The ribosome maturation factor RimM from Eubacterium presents a chemically mixed site. Methionine, isoleucine and leucine side chains lie among charged arginines and glutamates, spread over strands and loops. A binder, here a nanobody, must bury nonpolar surface while leaving polar groups either hydrogen-bonded or in water.

Target sequence: MREHLTGKRSPEHAGDMVELGKVTAAVGLRGEVRVFRYSGTKSTFENRSTILVAGKSYPLEHVRYQKNMAVLKLGGVDDRTAAEHLRGAVVEMPADELPELDDGSFYIRDLLGMTVLNEEDGKVMGSLSNVLTDRAQDIYVVRLADGREIMVPAVKEFIRSIDGEKREIRVTLIEGMME

Starting nanobody: EVQLVESGGGLVQAGDSLRLSCTASGRTSGIFAAAWFRQAPGKEREFVSVILLGAGYTDYADSVRGRFSISADSAKNTVYLQMNSLKPEDTAVYYCAVTRSMISSLLRRPEGYEHWGQGTQVTVSS

All structures and binding outcomes here are predictions from a computer model, not measurements. Residues are numbered sequentially along each chain, without an antibody numbering scheme. Each trial makes one mutation in the current lead, the best nanobody so far.

## Trial 1: R100K

Arg100, in the nanobody's CDR3, grazes the target's Gly176 and Met177. Replacing it with lysine is predicted to improve binding, and R100K enters the current lead. Lys100 keeps those marginal contacts and also brushes target Glu175, while nanobody Leu52 loses its packing against target Met151. Attraction between lysine and glutamate may help, although so faint a contact is thin evidence.

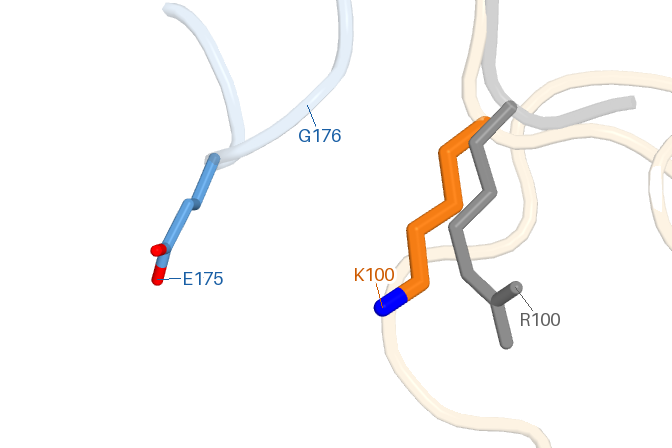
R100K beside target Glu175 and Gly176, with the old side chain gray, the new one orange and target residues blue. Each close-up shows one of several predicted models, with close polar atoms joined by dashes; the discussion ignores those that don't recur across predictions.

## Trial 2: L107F

Leu107 in CDR3 makes only glancing contact with target Met151. Phenylalanine here is strongly favored by the calculation, and L107F is carried forward. The ring itself still only grazes Met151, but CDR2 shifts: Leu52 regains target Met151, Ala55 meets target Ile139, and Tyr57 leaves target Arg135. The benefit is probably indirect, with the ring supporting the neighboring binding loop.

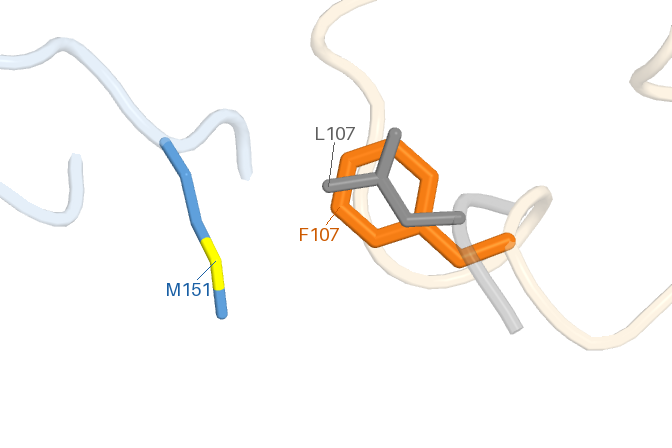
L107F beside target Met151.

## Trial 3: S104I

Ser104 in CDR3 pairs its backbone with that of target Glu149, makes a further hydrogen bond to the same backbone, and rests against target Met151. Isoleucine is predicted to strengthen binding, so S104I joins R100K and L107F in the current lead. The backbone pairing survives, and Ile104 lies against target Glu149, Ile150 and Met151. Broader packing by a β-branched residue, well suited to strand geometry, apparently outweighs the lost side-chain hydrogen bond.

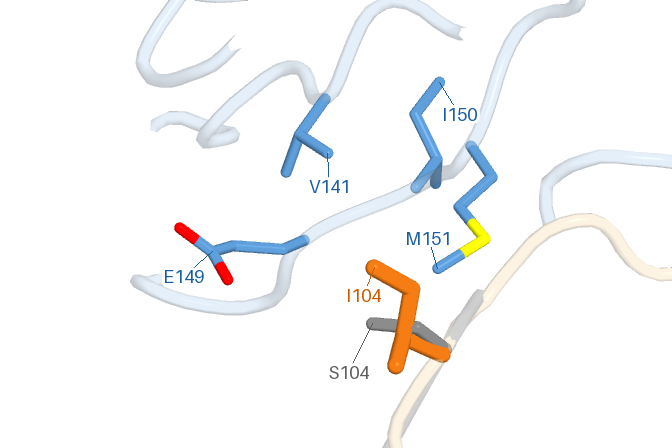
S104I with target Val141, Glu149, Ile150 and Met151.

## Trial 4: F32L

Phe32 in CDR1 sits against the target's Met151, Pro153 and Met177. The leucine variant is expected to be a much weaker binder and is set aside. It cannot be placed reliably on the target, so its contacts are unknown. Leucine is also nonpolar, but may lack the reach and flat face needed to span this patch.

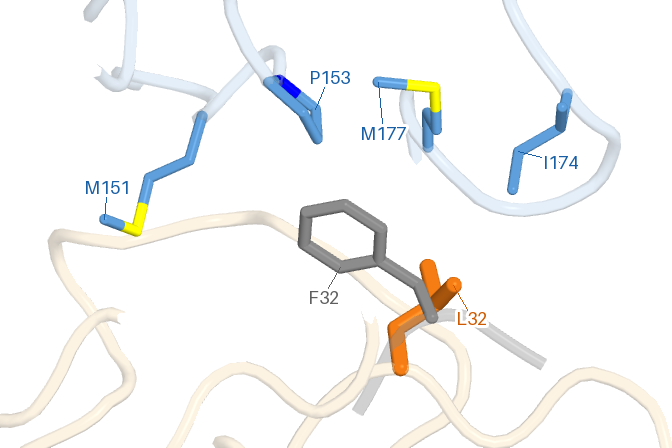
F32L with target Met151, Pro153, Ile174 and Met177.

## Trial 5: L106R

Leu106 in CDR3 just reaches target Glu179. Arginine leaves predicted binding essentially unchanged, and the current lead stands. Arg106 lies along Glu179 and hydrogen-bonds to its backbone. At the end of the target chain, such contacts may only repay the cost of ordering and partly desolvating flexible groups.

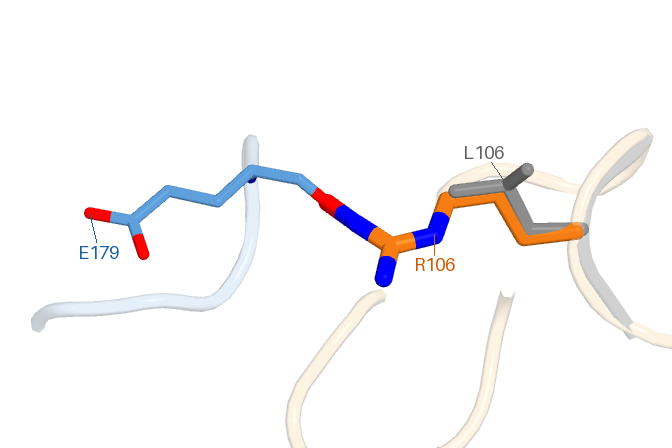
L106R beside target Glu179.

## Trial 6: L52V

Leu52 in CDR2 leans on target Met151. Shortening it to valine is about neutral in the calculation, and leucine is retained. Val52 scarcely reaches the methionine, but nanobody Phe107 now presses against it, which may compensate.

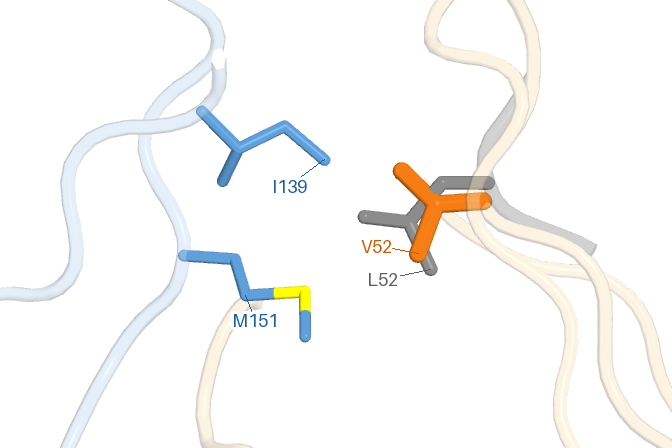
L52V with target Ile139 and Met151.

## Trial 7: S101A

Ser101 in CDR3 lightly contacts target Gly176, Met177 and Glu179. Removing its hydroxyl by mutation to alanine is predicted to impair binding severely, so serine stays. Ala101 still skims Gly176 and Met177, but in CDR2, Ala55 loses target Pro153 and Tyr57 loses target Ile139. These distant losses suggest that the hydroxyl helps shape CDR3 and thereby seat the nanobody. A residue with little direct contact is not necessarily free to change.

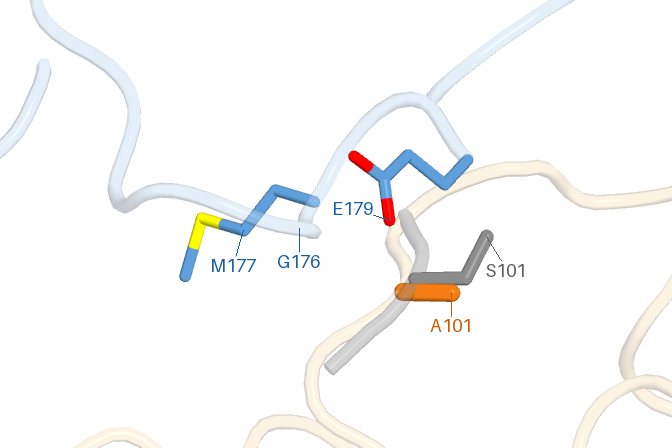
S101A with target Gly176, Met177 and Glu179.

## Trial 8: Y57G

Tyr57 in CDR2 covers the target's Leu132, Ile139 and Met151. Glycine is heavily disfavored by the calculation and is not adopted. No dependable bound structure emerges. Deleting the side chain presumably uncovers the nonpolar patch and may also loosen the loop.

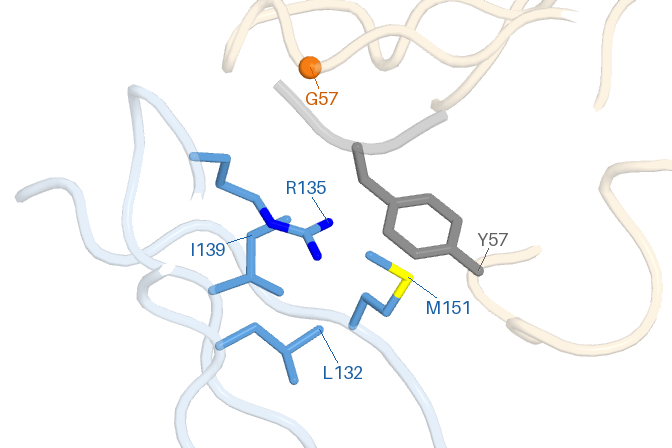
Y57G with target Leu132, Arg135, Ile139 and Met151.

## Trial 9: F107I

The nanobody's Phe107 lies at the fringe of target Met151. Isoleucine in its place is predicted to weaken binding greatly, and phenylalanine remains. The variant's position on the target is too uncertain to interpret. Since both leucine and isoleucine fall well short of phenylalanine, the ring's size or shape seems to matter more than hydrophobicity alone.

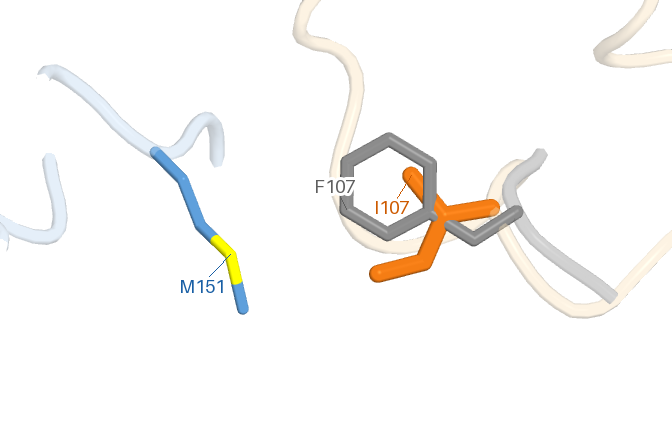
F107I beside target Met151.

## Trial 10: Y57N

This mutation replaces nanobody Tyr57, which contacts target Leu132, Ile139 and Met151, with a small amide. The result is expected to be a far weaker binder and is discarded. Asn57 retains Ile139 and hydrogen-bonds to the backbone of target Gln137. Nearby in the nanobody, the Thr58 backbone bonds to target Arg135, Ala55 trades target Ile139 for Gln137, and Leu52 loses target Met151. The new hydrogen bonds, which must compete with water, apparently cannot replace the lost nonpolar burial.

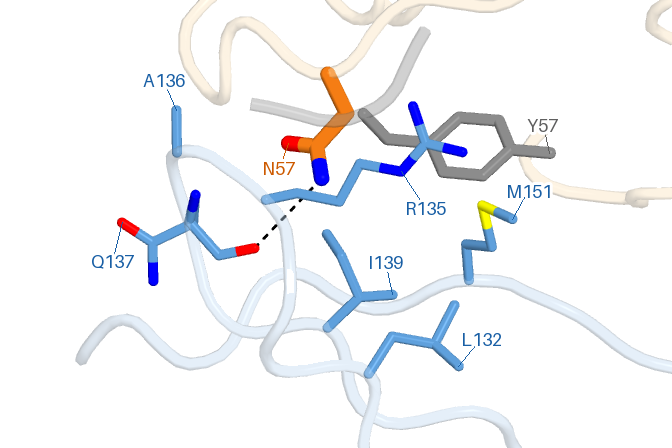
Y57N with target Leu132, Arg135, Gln137, Ile139 and Met151.

## Trial 11: Y57W

Here nanobody Tyr57, over target Leu132, Ile139 and Met151, becomes tryptophan. Predicted binding is about the same, so the current lead keeps tyrosine. Trp57 holds Ile139 and Met151 and exchanges Leu132 for target Arg135. A different large aromatic side chain seems able to cover this surface comparably.

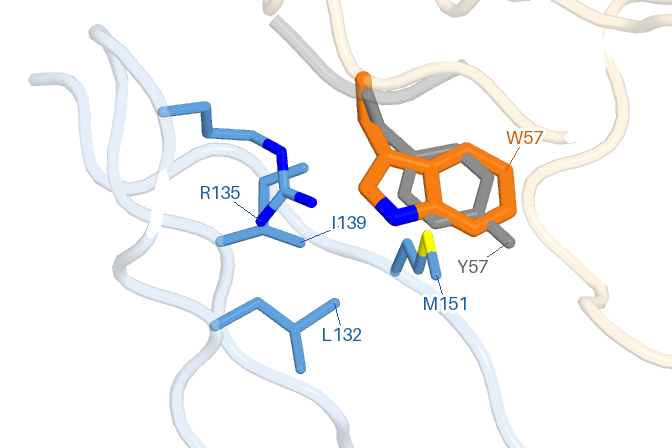
Y57W with target Leu132, Arg135, Ile139 and Met151.

## Trial 12: F32Y

F32Y adds a hydroxyl to the CDR1 ring that meets target Met151, Pro153 and Met177. The calculation strongly disfavors it, and Phe32 stays. Tyr32 retains only a faint contact with Met177. The likely reason is that this nonpolar niche offers a hydroxyl neither room nor a partner, so the ring is displaced.

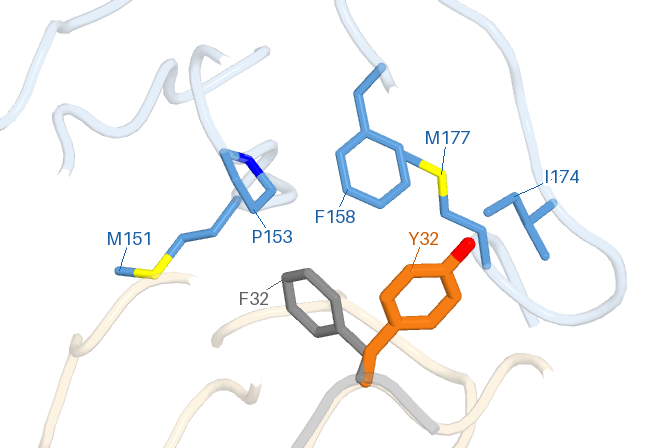
F32Y with target Met151, Pro153, Phe158, Ile174 and Met177.

## Trial 13: Y57L

Leucine now replaces nanobody Tyr57 and its ring contacts with target Leu132, Ile139 and Met151. The mutation is predicted to impair binding sharply and is dropped. The model offers no trustworthy arrangement for this complex. Taken with glycine, asparagine and tryptophan, the result suggests that the position needs a broad aromatic surface, which a smaller aliphatic group cannot supply.

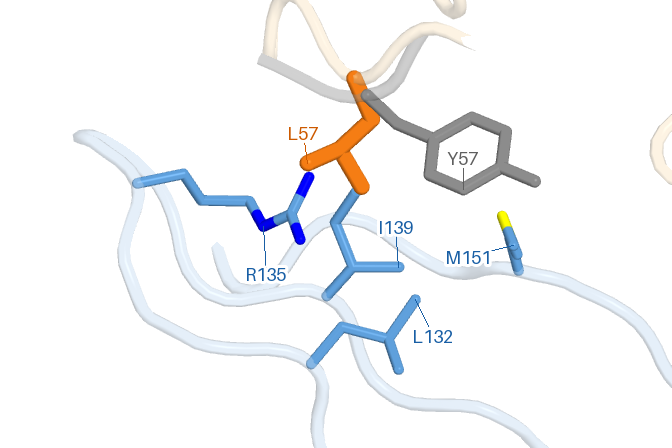
Y57L laid onto the earlier design's pose, with target Leu132, Arg135, Ile139 and Met151.

## Trial 14: I103A

Ile103 in CDR3 nestles against the target's Arg148, Met178 and Glu179. Truncation to alanine is predicted to weaken binding substantially, so isoleucine is kept. Ala103 loses that packing and merely brushes target Glu149, Ile150 and Met177. Isoleucine probably fills the space between the target's strand and its terminal loop, where even charged residues offer nonpolar methylene groups.

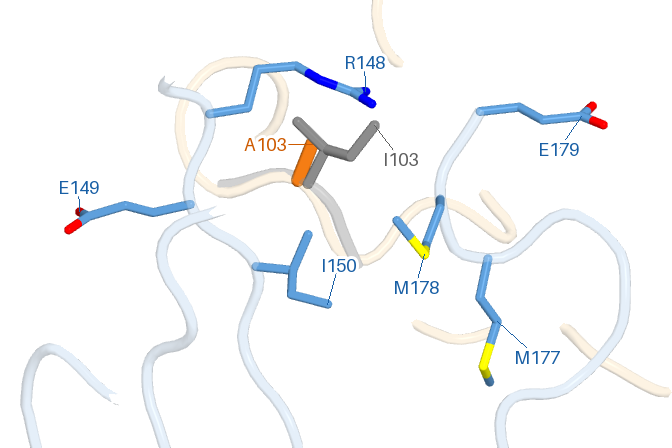
I103A with target Arg148, Glu149, Ile150, Met177, Met178 and Glu179.

## Trial 15: I104L

Nanobody Ile104 lies along target Glu149, Ile150 and Met151, with a backbone hydrogen bond to Glu149. Its isomer leucine is disfavored by the calculation, and the current lead is unchanged. Leu104 preserves the hydrogen bond but loses Ile150, while nanobody Phe107 gains packing against Met151. Moving the branch point outward seems to spoil the close fit to the strand.

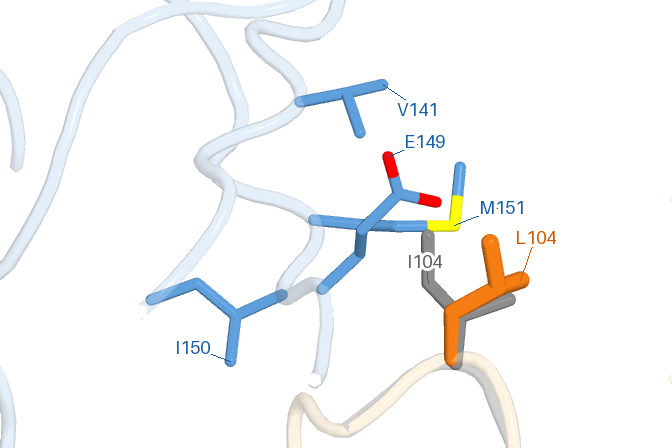
I104L with target Val141, Glu149, Ile150 and Met151.

## Trial 16: G56D

Gly56 in CDR2 has a slight contact with target Arg135. Aspartate makes no appreciable difference to predicted binding and is not carried forward. Asp56 rests against Arg135, hydrogen-bonds to it through its own backbone, and bonds to the backbone of target Ala136. However, nanobody Ala55 and Tyr57 both lose target Ile139, so polar gains and nonpolar losses may cancel.

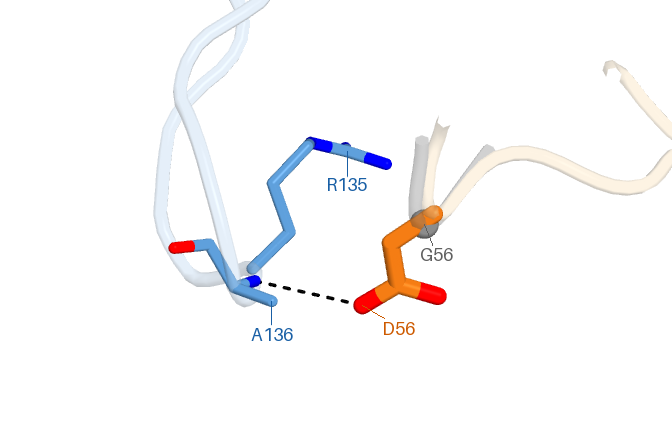
G56D with target Arg135 and Ala136.

## Trial 17: I104F

I104F puts a ring where the nanobody's isoleucine meets target Glu149, Ile150 and Met151. This variant is expected to be a much weaker binder, and Ile104 remains. As with leucine, the backbone bond persists, Ile150 is lost, and nanobody Phe107 closes on Met151. The contacts do not explain the larger penalty, though the ring may be too bulky.

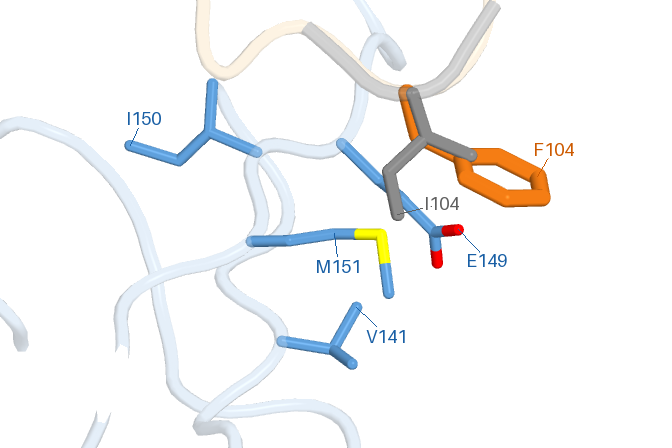
I104F with target Val141, Glu149, Ile150 and Met151.

## Trial 18: L52P

Nanobody Leu52, which rests on target Met151, becomes proline. This is predicted to impair binding greatly, and leucine stays. Pro52 still contacts Met151, joined by nanobody Phe107, but in CDR2 Ala55 loses target Pro153 and Tyr57 loses target Leu132. Because the similarly small valine is tolerated, the likely cause is distortion of CDR2 by proline's constrained backbone and missing amide hydrogen.

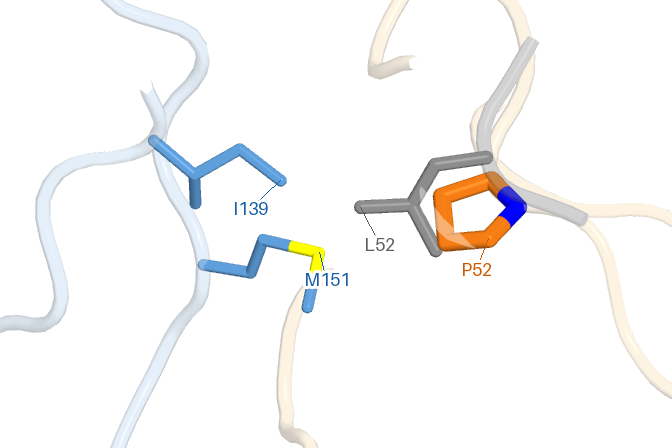
L52P with target Ile139 and Met151.

## What RimM wants from a binder

The best design overall carries R100K, L107F and S104I. It is expected to be a much stronger binder than the starting nanobody, although its modelled interface is only moderately certain.

Final nanobody: EVQLVESGGGLVQAGDSLRLSCTASGRTSGIFAAAWFRQAPGKEREFVSVILLGAGYTDYADSVRGRFSISADSAKNTVYLQMNSLKPEDTAVYYCAVTKSMIISLFRRPEGYEHWGQGTQVTVSS

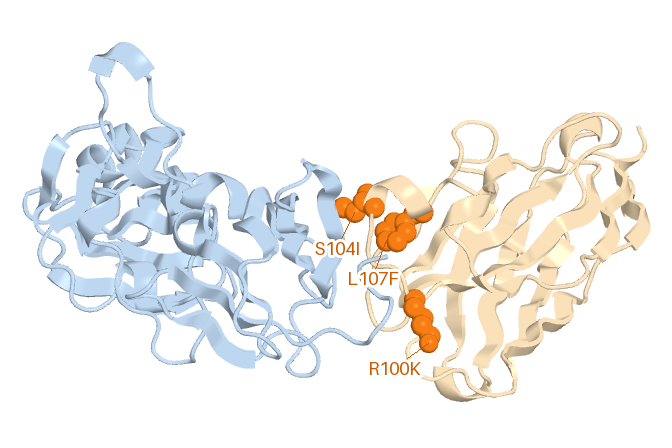
The whole final complex, with the target pale blue, the nanobody pale orange and side chains that differ from the start as orange spheres.

The predictions favor a binder that pairs its backbone with the target strand from Glu149 to Met151 and surrounds Met151 with well-fitted nonpolar groups. In CDR3, Met102, which no trial varies, makes backbone hydrogen bonds with target Met151 and Met177 and sits among target Ile150, Phe158, Leu173 and Met177. Beside it, the calculation prefers a substantial aliphatic side chain at position 103 and β-branched isoleucine at 104. The other loops contribute phenylalanine at 32, tyrosine or tryptophan at 57, and leucine or valine at 52, with Ala55 against target Ile139 and Pro153. The nanobody's Lys100, Ser101 and Phe107 are favored despite little direct contact.

The predictions argue against replacing the aromatic rings with smaller groups, adding a hydroxyl at 32 or removing one at 101, truncating 103, placing leucine or phenylalanine at 104, and introducing proline at 52. Extra hydrogen bonds at the rim, from positions 56 or 106, bring no predicted gain.